# Side-chain swaps in a nanobody against a glutathione S-transferase family protein

The target is a glutathione S-transferase family protein from Alphaproteobacteria.

Target sequence: MTEKSPALVLFTGPTSPFARMAQVVGTELGIAFESRTIDVYSAEFLDEFNPLRQIPTLVIDGKTAIFDSRTIFAYFDAISGKSSFSPGDDFAQMSRISLFLGLTEACLHYRMSIILPENERSEANIEKLRVRMNRSLDFLEAHAQETTEGNFRLEQIVAACTLEYIDYRYSHEWRLRCPRLDTWVKTFSQRPSMMESRPSE

Starting nanobody, numbered sequentially along the chain: QVQLVESGGGLVQAGGSLRLSCGASGTDSPPHNMGWYRQASGKQRELVASINILGNIEYADSVKGRFTISRDNAKNTVYLQMNSLKPEDTAVYYCKALATYRGFLSWYWGQGTQVTVSS

Here is the predicted structure of the unmutated complex.
Amino acid sequence: MTEKSPALVLFTGPTSPFARMAQVVGTELGIAFESRTIDVYSAEFLDEFNPLRQIPTLVIDGKTAIFDSRTIFAYFDAISGKSSFSPGDDFAQMSRISLFLGLTEACLHYRMSIILPENERSEANIEKLRVRMNRSLDFLEAHAQETTEGNFRLEQIVAACTLEYIDYRYSHEWRLRCPRLDTWVKTFSQRPSMMESRPSE
Amino acid sequence: QVQLVESGGGLVQAGGSLRLSCGASGTDSPPHNMGWYRQASGKQRELVASINILGNIEYADSVKGRFTISRDNAKNTVYLQMNSLKPEDTAVYYCKALATYRGFLSWYWGQGTQVTVSS
Repeated sequence: MTEKSPALVLFTGPTSPFARMAQVVGTELGIAFESRTIDVYSAEFLDEFNPLRQIPTLVIDGKTAIFDSRTIFAYFDAISGKSSFSPGDDFAQMSRISLFLGLTEACLHYRMSIILPENERSEANIEKLRVRMNRSLDFLEAHAQETTEGNFRLEQIVAACTLEYIDYRYSHEWRLRCPRLDTWVKTFSQRPSMMESRPSE
Repeated sequence: QVQLVESGGGLVQAGGSLRLSCGASGTDSPPHNMGWYRQASGKQRELVASINILGNIEYADSVKGRFTISRDNAKNTVYLQMNSLKPEDTAVYYCKALATYRGFLSWYWGQGTQVTVSS
């Protein structure tokens, strides 16, 4: 084994959907890296690497940091040598990935809103987020074949992690709303990379 | 400063061979990915071959079986052995490398070397 391979540390958390996506991508591409679970809210050391103090953050050889999840996906792709994993110039696929990532973000913001004390919540904002999530799920379900068919690729990892995050932080109701995505994710989630990275508290 | 210097281009008859070299200097560590791209006149730049620090290799379909990429990490150099050259291989060949410099990871390009294959 060459001793000159980069030392990769992926900083993660037990419930972060974006960190999970990065971990699944790295595992599926056969990249050797250390996953290090941290409490991001108290992780002051991370500020010198990522001034946003966010996960995922990938640190290379203890010095160079890259973030956010999309950048980490691109780096893992660049060192894996596996063609056709990333969408390239497939703008439709790129937009679906963006939609899944945006849906994940909406779910995260929804979670952060509902855990606030009642007097600090905006019920209008919570409802906007709920409508956005449901509208996005309906769109993705209406075009489910675009995600569920074809070769194993980045979009599918992002999709599966998004749908399971919705299970974890929102509800299982999406499964009734999205039967085609539901059927697909039940199979996709049996991949070892998905099973070993499932969120837990 | 990071520099990528290509060499080995030239004029060759169809069926002939050339070997391109690209040396990388100024990087913090060996590049994580090195490869060759080419651009024929009026065309988009396209991947020819790449090799990453883990030893994984990718080739464009149009060159598989004819071109071989290799690297020498001690010299931070990547090579492209081009055999059975065809007129459609005529292009400027660019070296591209993924490397760290002063704590930043970025892609770097060489200036290019012309390969011309005559019939």

All structures and effects on binding here are computational predictions rather than measurements.

## 1. Asn52Ile

Asn52Ile in the binder's CDR2 is predicted to be a wash. Isoleucine still lies against target Ile79 but cannot make asparagine's hydrogen bond to its backbone, and binder Asn56 stops packing against target Ser80. Hydrophobic contact may offset those losses. The starting design remains the current lead.

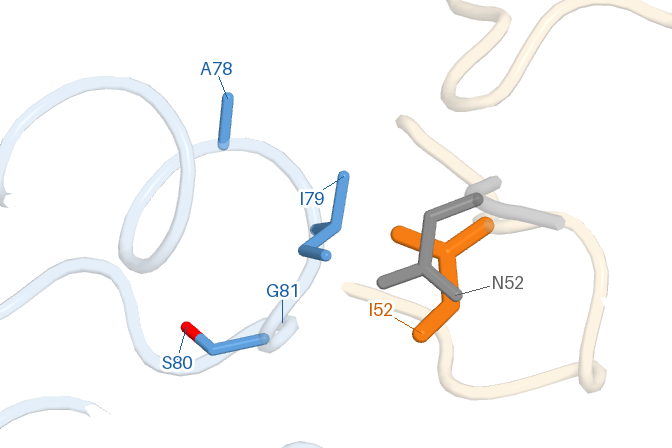
Asn52Ile beside target Ala78 through Gly81, with the old side chain gray, the new one orange and target residues blue. These views use one predicted model apiece and draw its polar contacts as dashes; a bond that most other predictions lack is treated as absent in the text.

## 2. Gly103Ala

Between the current lead and the Gly103Ala candidate, the better predicted binder is the lead. Gly103, in CDR3, hydrogen-bonds through its backbone to target Thr64. With alanine, the nanobody cannot be placed reliably, so no contacts explain the cost of one methyl group.

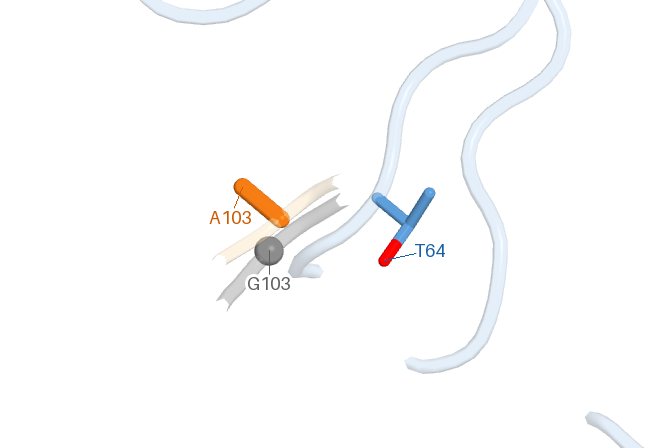
Gly103Ala with target Thr64.

## 3. Asn33Ile

Asn33Ile in CDR1 registers as a predicted affinity loss. A hydrogen bond to the backbone of target Ala78 gives way to packing on that residue. Elsewhere, binder His32 gains contact with target Ile60, while binder Leu105 loses target Ile66. Which change matters is unclear, and the swap is dropped.

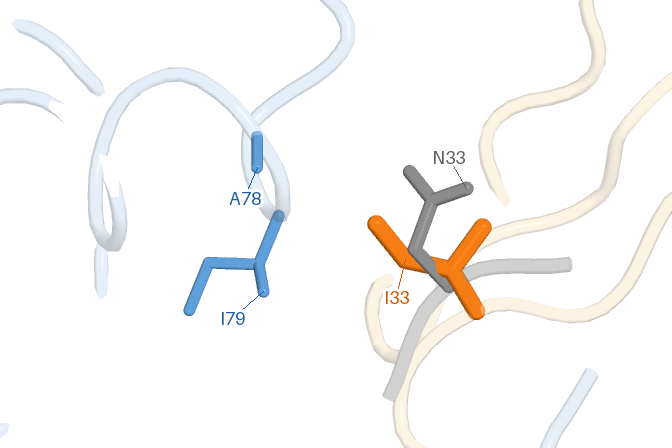
Asn33Ile with target Ala78 and Ile79.

## 4. Ile53Phe

Ile53Phe in CDR2 is expected to leave affinity about the same. The ring keeps isoleucine's contact with target Pro6 and reaches neighbouring Ser5, but binder Asn56 no longer rests on target Ser80. Extra bulk against this loop seems to buy little, and Ile53 stays.

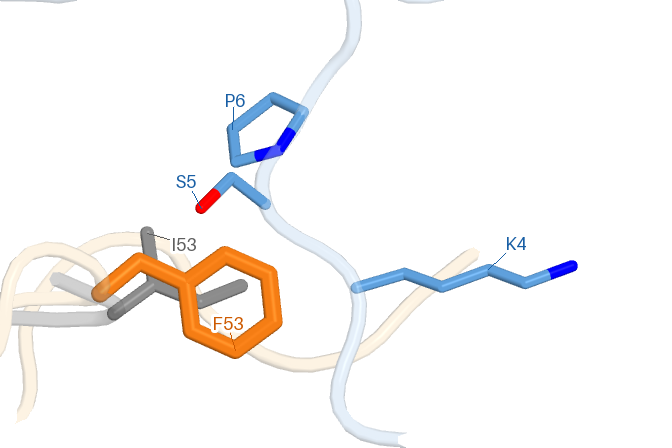
Ile53Phe with target Lys4, Ser5 and Pro6.

## 5. Leu98Ser and Thr100His

The computed effect of Leu98Ser with Thr100His is strongly negative. In the current lead, these CDR3 residues sit against target Tyr75 and Thr64, respectively, whereas the candidate has no dependable placement. A small polar serine would cover the tyrosine ring poorly, though the histidine could also be responsible.

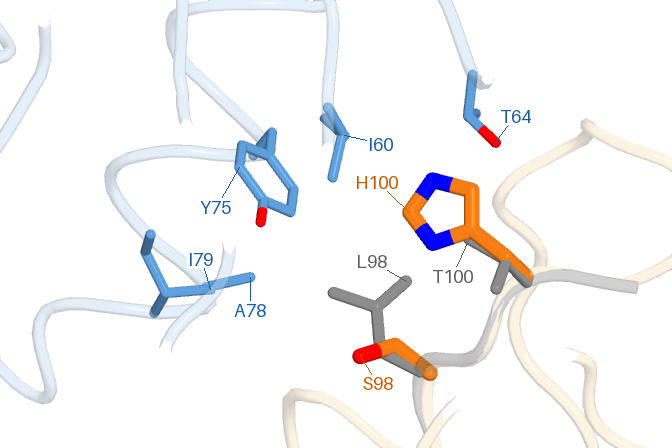
Leu98Ser and Thr100His, overlaid on the earlier design's pose, with target Ile60, Thr64, Tyr75, Ala78 and Ile79.

## 6. Gly103Asn and Phe104Ser

Gly103Asn with Phe104Ser is a predicted improvement, and both enter the current lead. Asn103 keeps the backbone hydrogen bond to target Thr64, so that bond does not require glycine. Phe104 only grazes Thr64, and its replacement has no consistent partner. Over in CDR2, Leu54 now meets target Ile79. Shedding an underused aromatic group may help the loops settle, but neither swap can be credited alone.

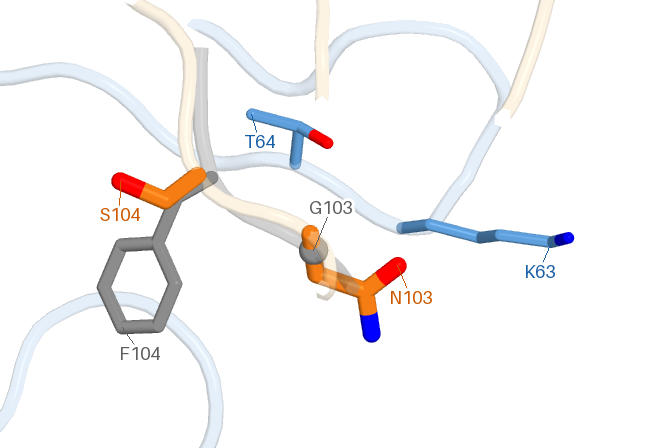
Gly103Asn and Phe104Ser with target Lys63 and Thr64.

## 7. Leu54Gln and Asn103Leu

Against a candidate carrying Leu54Gln and Asn103Leu, the current lead is predicted to bind far better. Glutamine puts a polar amide where Leu54 meets the hydrophobic target Ile79, and leucine replaces the residue whose backbone bonds to target Thr64. The modelled complex is too uncertain to separate these effects, although both alanine and leucine at binder position 103 have now accompanied losses.

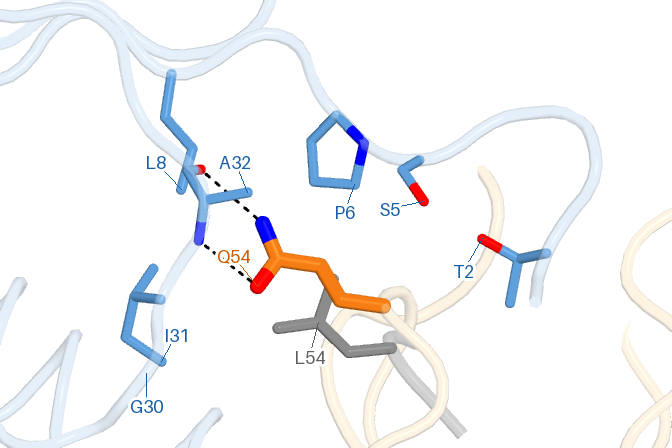
Leu54Gln with target residues including Ser5, Pro6, Leu8 and Ile31.

## 8. Asn52His and Thr100Gln

Asn52His with Thr100Gln comes out as a computed affinity loss. His52 spreads across target Ala78 through Gly81, and its hydrogen bond goes to the backbone of Ala78 instead of Ile79. Gln100 hydrogen-bonds to target Thr64, where threonine packs. The interface looks richer, so the contacts alone do not explain the result. Neither swap is kept.

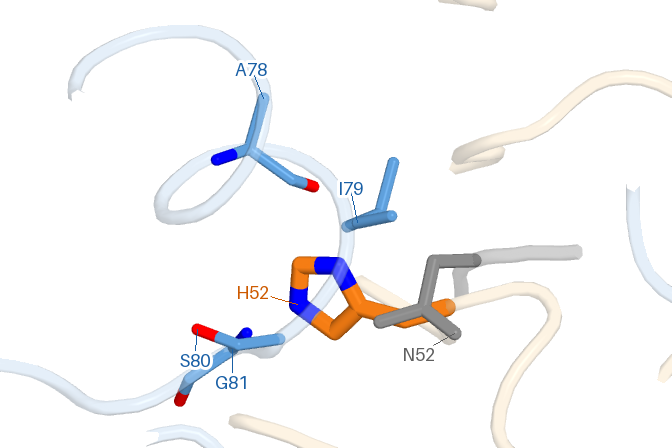
Asn52His with target Ala78, Ile79, Ser80 and Gly81.

## 9. Glu58Lys

Glu58Lys in CDR2 is expected to raise affinity, and it joins the current lead. Glutamate merely brushes target Gly81 and Ser83. Lysine lies along Gly81, hydrogen-bonds to the backbones of target Asp77 and Lys82, and forms a salt bridge with Asp77. Binder Asn56 also shifts its hydrogen bond from the backbone of target Ser80 to that of Ile79 and picks up Gly81.

A long, positive side chain plausibly suits this spot, where a helix ends and offers both an acid and backbone carbonyls.

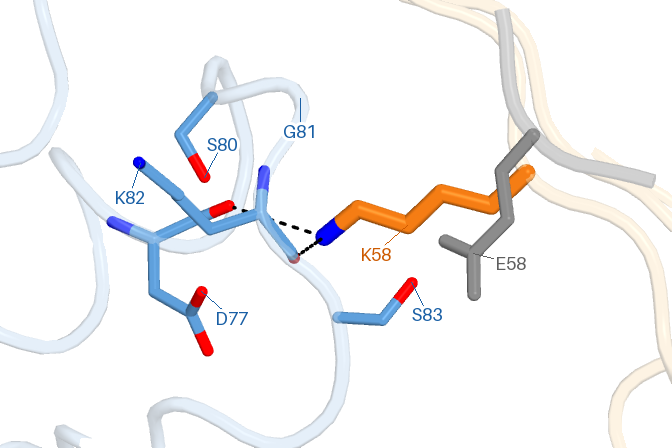
Glu58Lys with target Asp77 and Ser80 through Ser83.

## 10. Asn52Thr and Leu105Pro

The predicted effect of Asn52Thr with Leu105Pro is sharply negative. In the current lead, Asn52 bonds to the backbones of target Ile79 and Ser80, while Leu105 covers target Ile66 and Tyr75. The candidate finds no convincing binding geometry. Threonine has less reach, and proline could both shrink the hydrophobic contact and distort CDR3, so either may contribute.

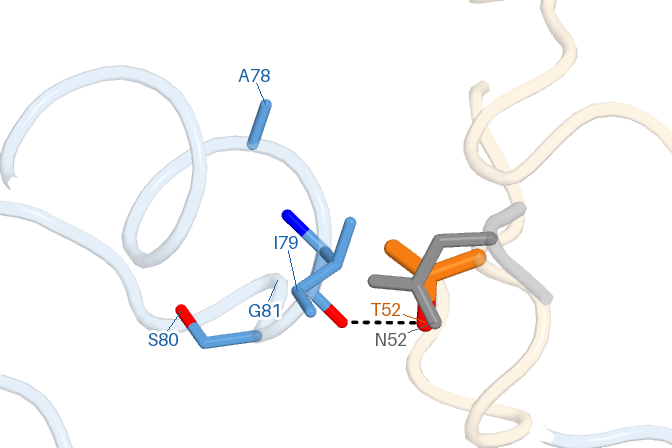
Asn52Thr with target Ala78 through Gly81.

## 11. Asn33Leu and Thr100His

Asn33Leu with Thr100His is a large predicted impairment. Leucine cannot reproduce the amide's hydrogen bonding, which links Asn33 to the backbone of target Ala78, and histidine brings a ring to the contact with target Thr64. No trustworthy arrangement emerges. Both candidates containing His100 fare badly, which casts suspicion on it without isolating it.

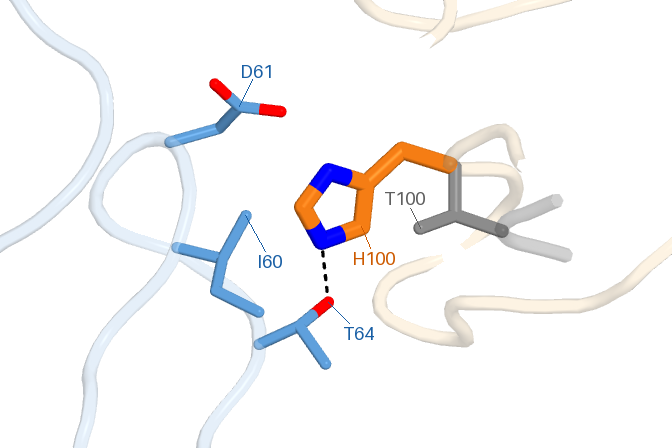
Thr100His with target Ile60, Asp61 and Thr64.

## 12. His32Trp and Asn52Trp

Between the His32Trp, Asn52Trp candidate and the current lead, the predictions favor the lead by a wide margin. His32, in CDR1, nestles against target Pro6 and Tyr75 and hydrogen-bonds to the tyrosine, while Asn52 holds the target backbone at Ile79 and Ser80. An indole may be too large at either site, but the candidate's placement is too doubtful to tell.

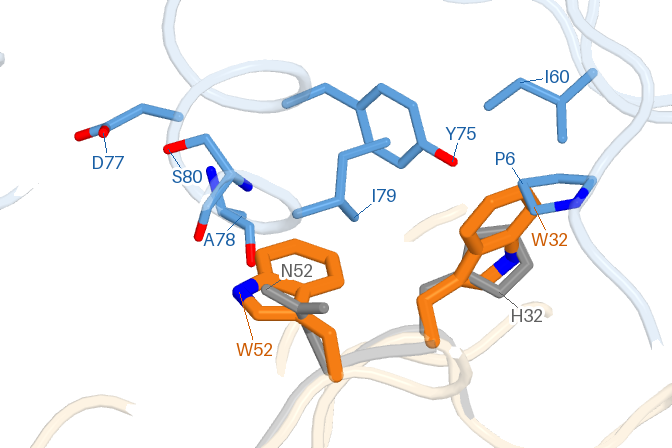
His32Trp and Asn52Trp, overlaid on the earlier design's pose, with target residues including Pro6, Tyr75, Ile79 and Ser80.

## 13. Asn103Glu and Ser104Thr

Asn103Glu with Ser104Thr registers as essentially no change in predicted affinity. Glu103 preserves the backbone bond to target Thr64 and leans on target Lys63, while residue 104 skims Thr64 before and after. This turn of CDR3 appears to accept several polar side chains. The current lead keeps Asn103 and Ser104.

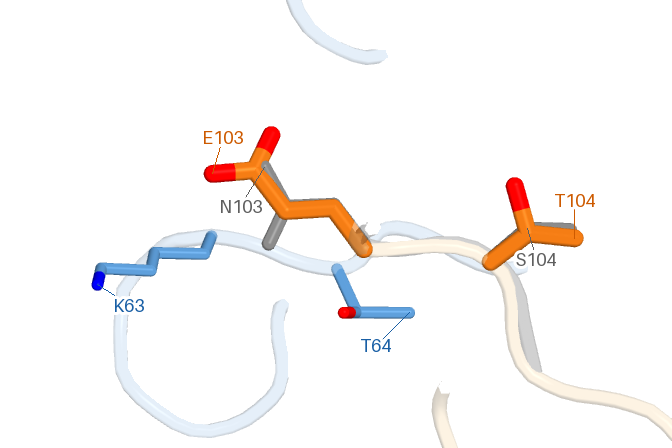
Asn103Glu and Ser104Thr with target Lys63 and Thr64.

## 14. Asn33Tyr and Thr100Ile

Asn33Tyr with Thr100Ile is expected to raise affinity, and both are carried forward. Tyr33 gives up the hydrogen bond to target Ala78 and makes only glancing contact there. Ile100 packs against target Thr64 as threonine does, while binder Asn103 loses its backbone bond to that residue.

Evidently neither hydrogen bond is indispensable. Isoleucine keeps threonine's branched shape and adds nonpolar surface, which may help, but the contacts do not account for the gain or assign it to one swap.

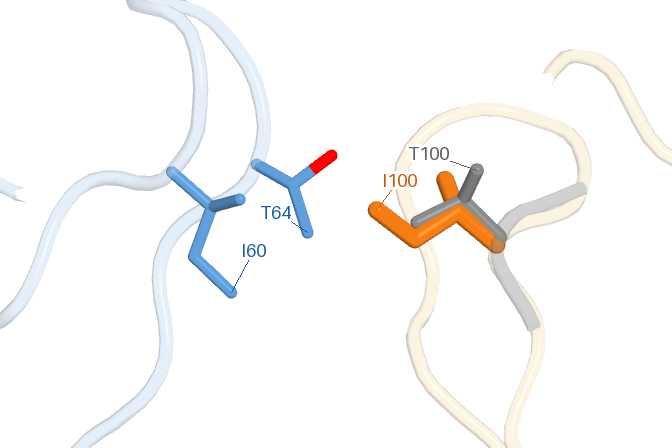
Thr100Ile with target Ile60 and Thr64.

## 15. His32Ile

The modelled effect of His32Ile on binding is strongly negative. Isoleucine has neither the flat ring that histidine sets against target Pro6 and Tyr75 nor a polar group to bond with the tyrosine, and the complex loses its well-defined arrangement. As a single swap, this points directly to the importance of His32, which stays.

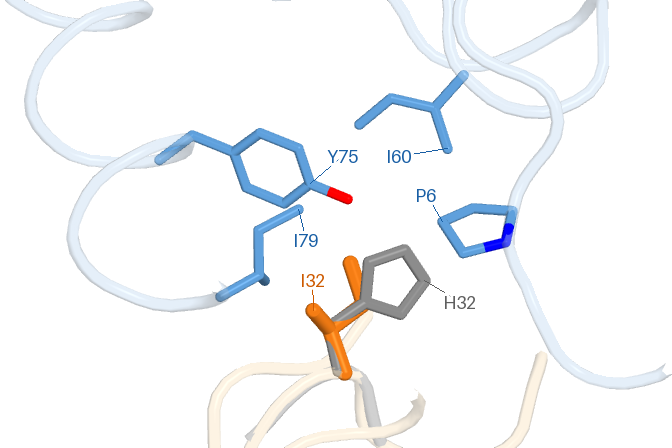
His32Ile, overlaid on the earlier design's pose, with target Pro6, Ile60, Tyr75 and Ile79.

## 16. His32Asp and Asn52Thr

His32Asp with Asn52Thr is a large computed impairment, and neither is kept. Asp32 still touches and hydrogen-bonds to target Tyr75 but loses Pro6. In the current lead, Asn52 bonds to the backbones of target Ala78, Ile79 and Ser80, whereas Thr52 retains only the bond and packing at Ile79. Binder Asn56 trades contact with target Gly81 for a bond to the Ser80 backbone, and binder Asn103 meets target Lys63. Those additions apparently cannot offset the reduced contact at position 32, position 52 or both.

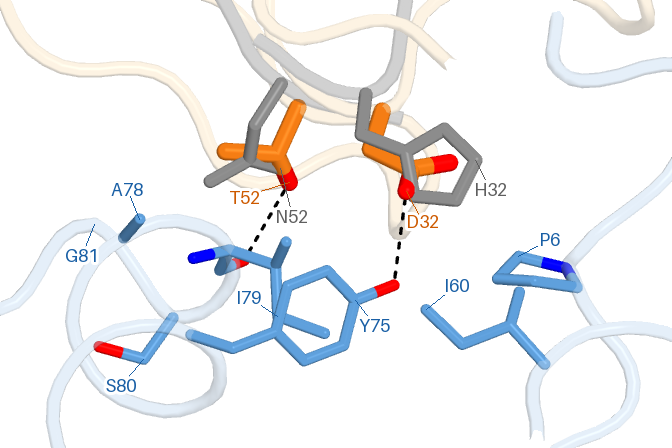
His32Asp and Asn52Thr with target Pro6, Ile60, Tyr75 and Ala78 through Gly81.

## The final design

Candidate 14 is the best overall, carrying Asn33Tyr, Glu58Lys, Thr100Ile, Gly103Asn and Phe104Ser. Its interface is modelled with confidence, and it is predicted to bind far better than the starting nanobody.

Final sequence: QVQLVESGGGLVQAGGSLRLSCGASGTDSPPHYMGWYRQASGKQRELVASINILGNIKYADSVKGRFTISRDNAKNTVYLQMNSLKPEDTAVYYCKALAIYRNSLSWYWGQGTQVTVSS

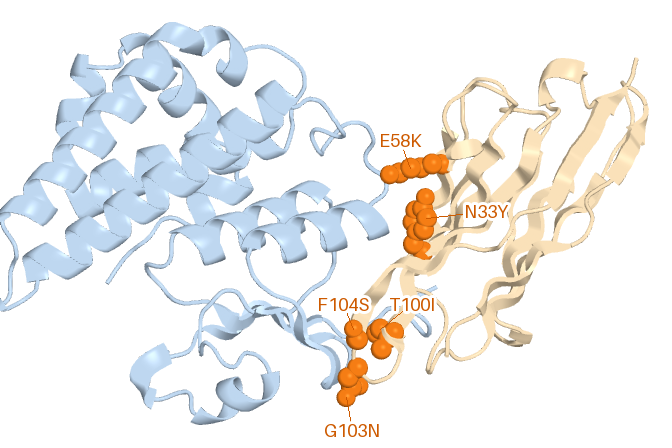
The final complex, with the target pale blue, the binder pale orange and side chains that differ from the start as orange spheres.

## What this target wants from a binder

The predictions favor histidine at binder position 32, where it combines packing on target Pro6 and Tyr75 with a hydrogen bond. Hydrophobic binder residues supply much of the remaining contact: Ile53 on Pro6, Leu54 on Ile79, Leu98 on Tyr75, Ile100 on Thr64, Leu105 on Ile66 and Tyr75, and Trp107 on Ala78.

Where the target's helix runs into a loop, from Asp77 to Lys82, the favored design offers hydrogen-bond donors through Asn52, Asn56 and Lys58, although isoleucine is tolerated at 52 in the starting background. Lysine at 58 is the only gain isolated by a single swap. It keeps its Gly81 and Lys82 contacts in the final model, though not the Asp77 salt bridge. Polar residues suit binder positions 103 and 104, and Tyr33 is supported only alongside Ile100.

The predictions argue against isoleucine at 32 or 33, glutamate at 58 and alanine at 103. Paired swaps suggest, less firmly, avoiding rings or threonine at 52, histidine or glutamine at 100, and the loss of leucine at 54, 98 or 105.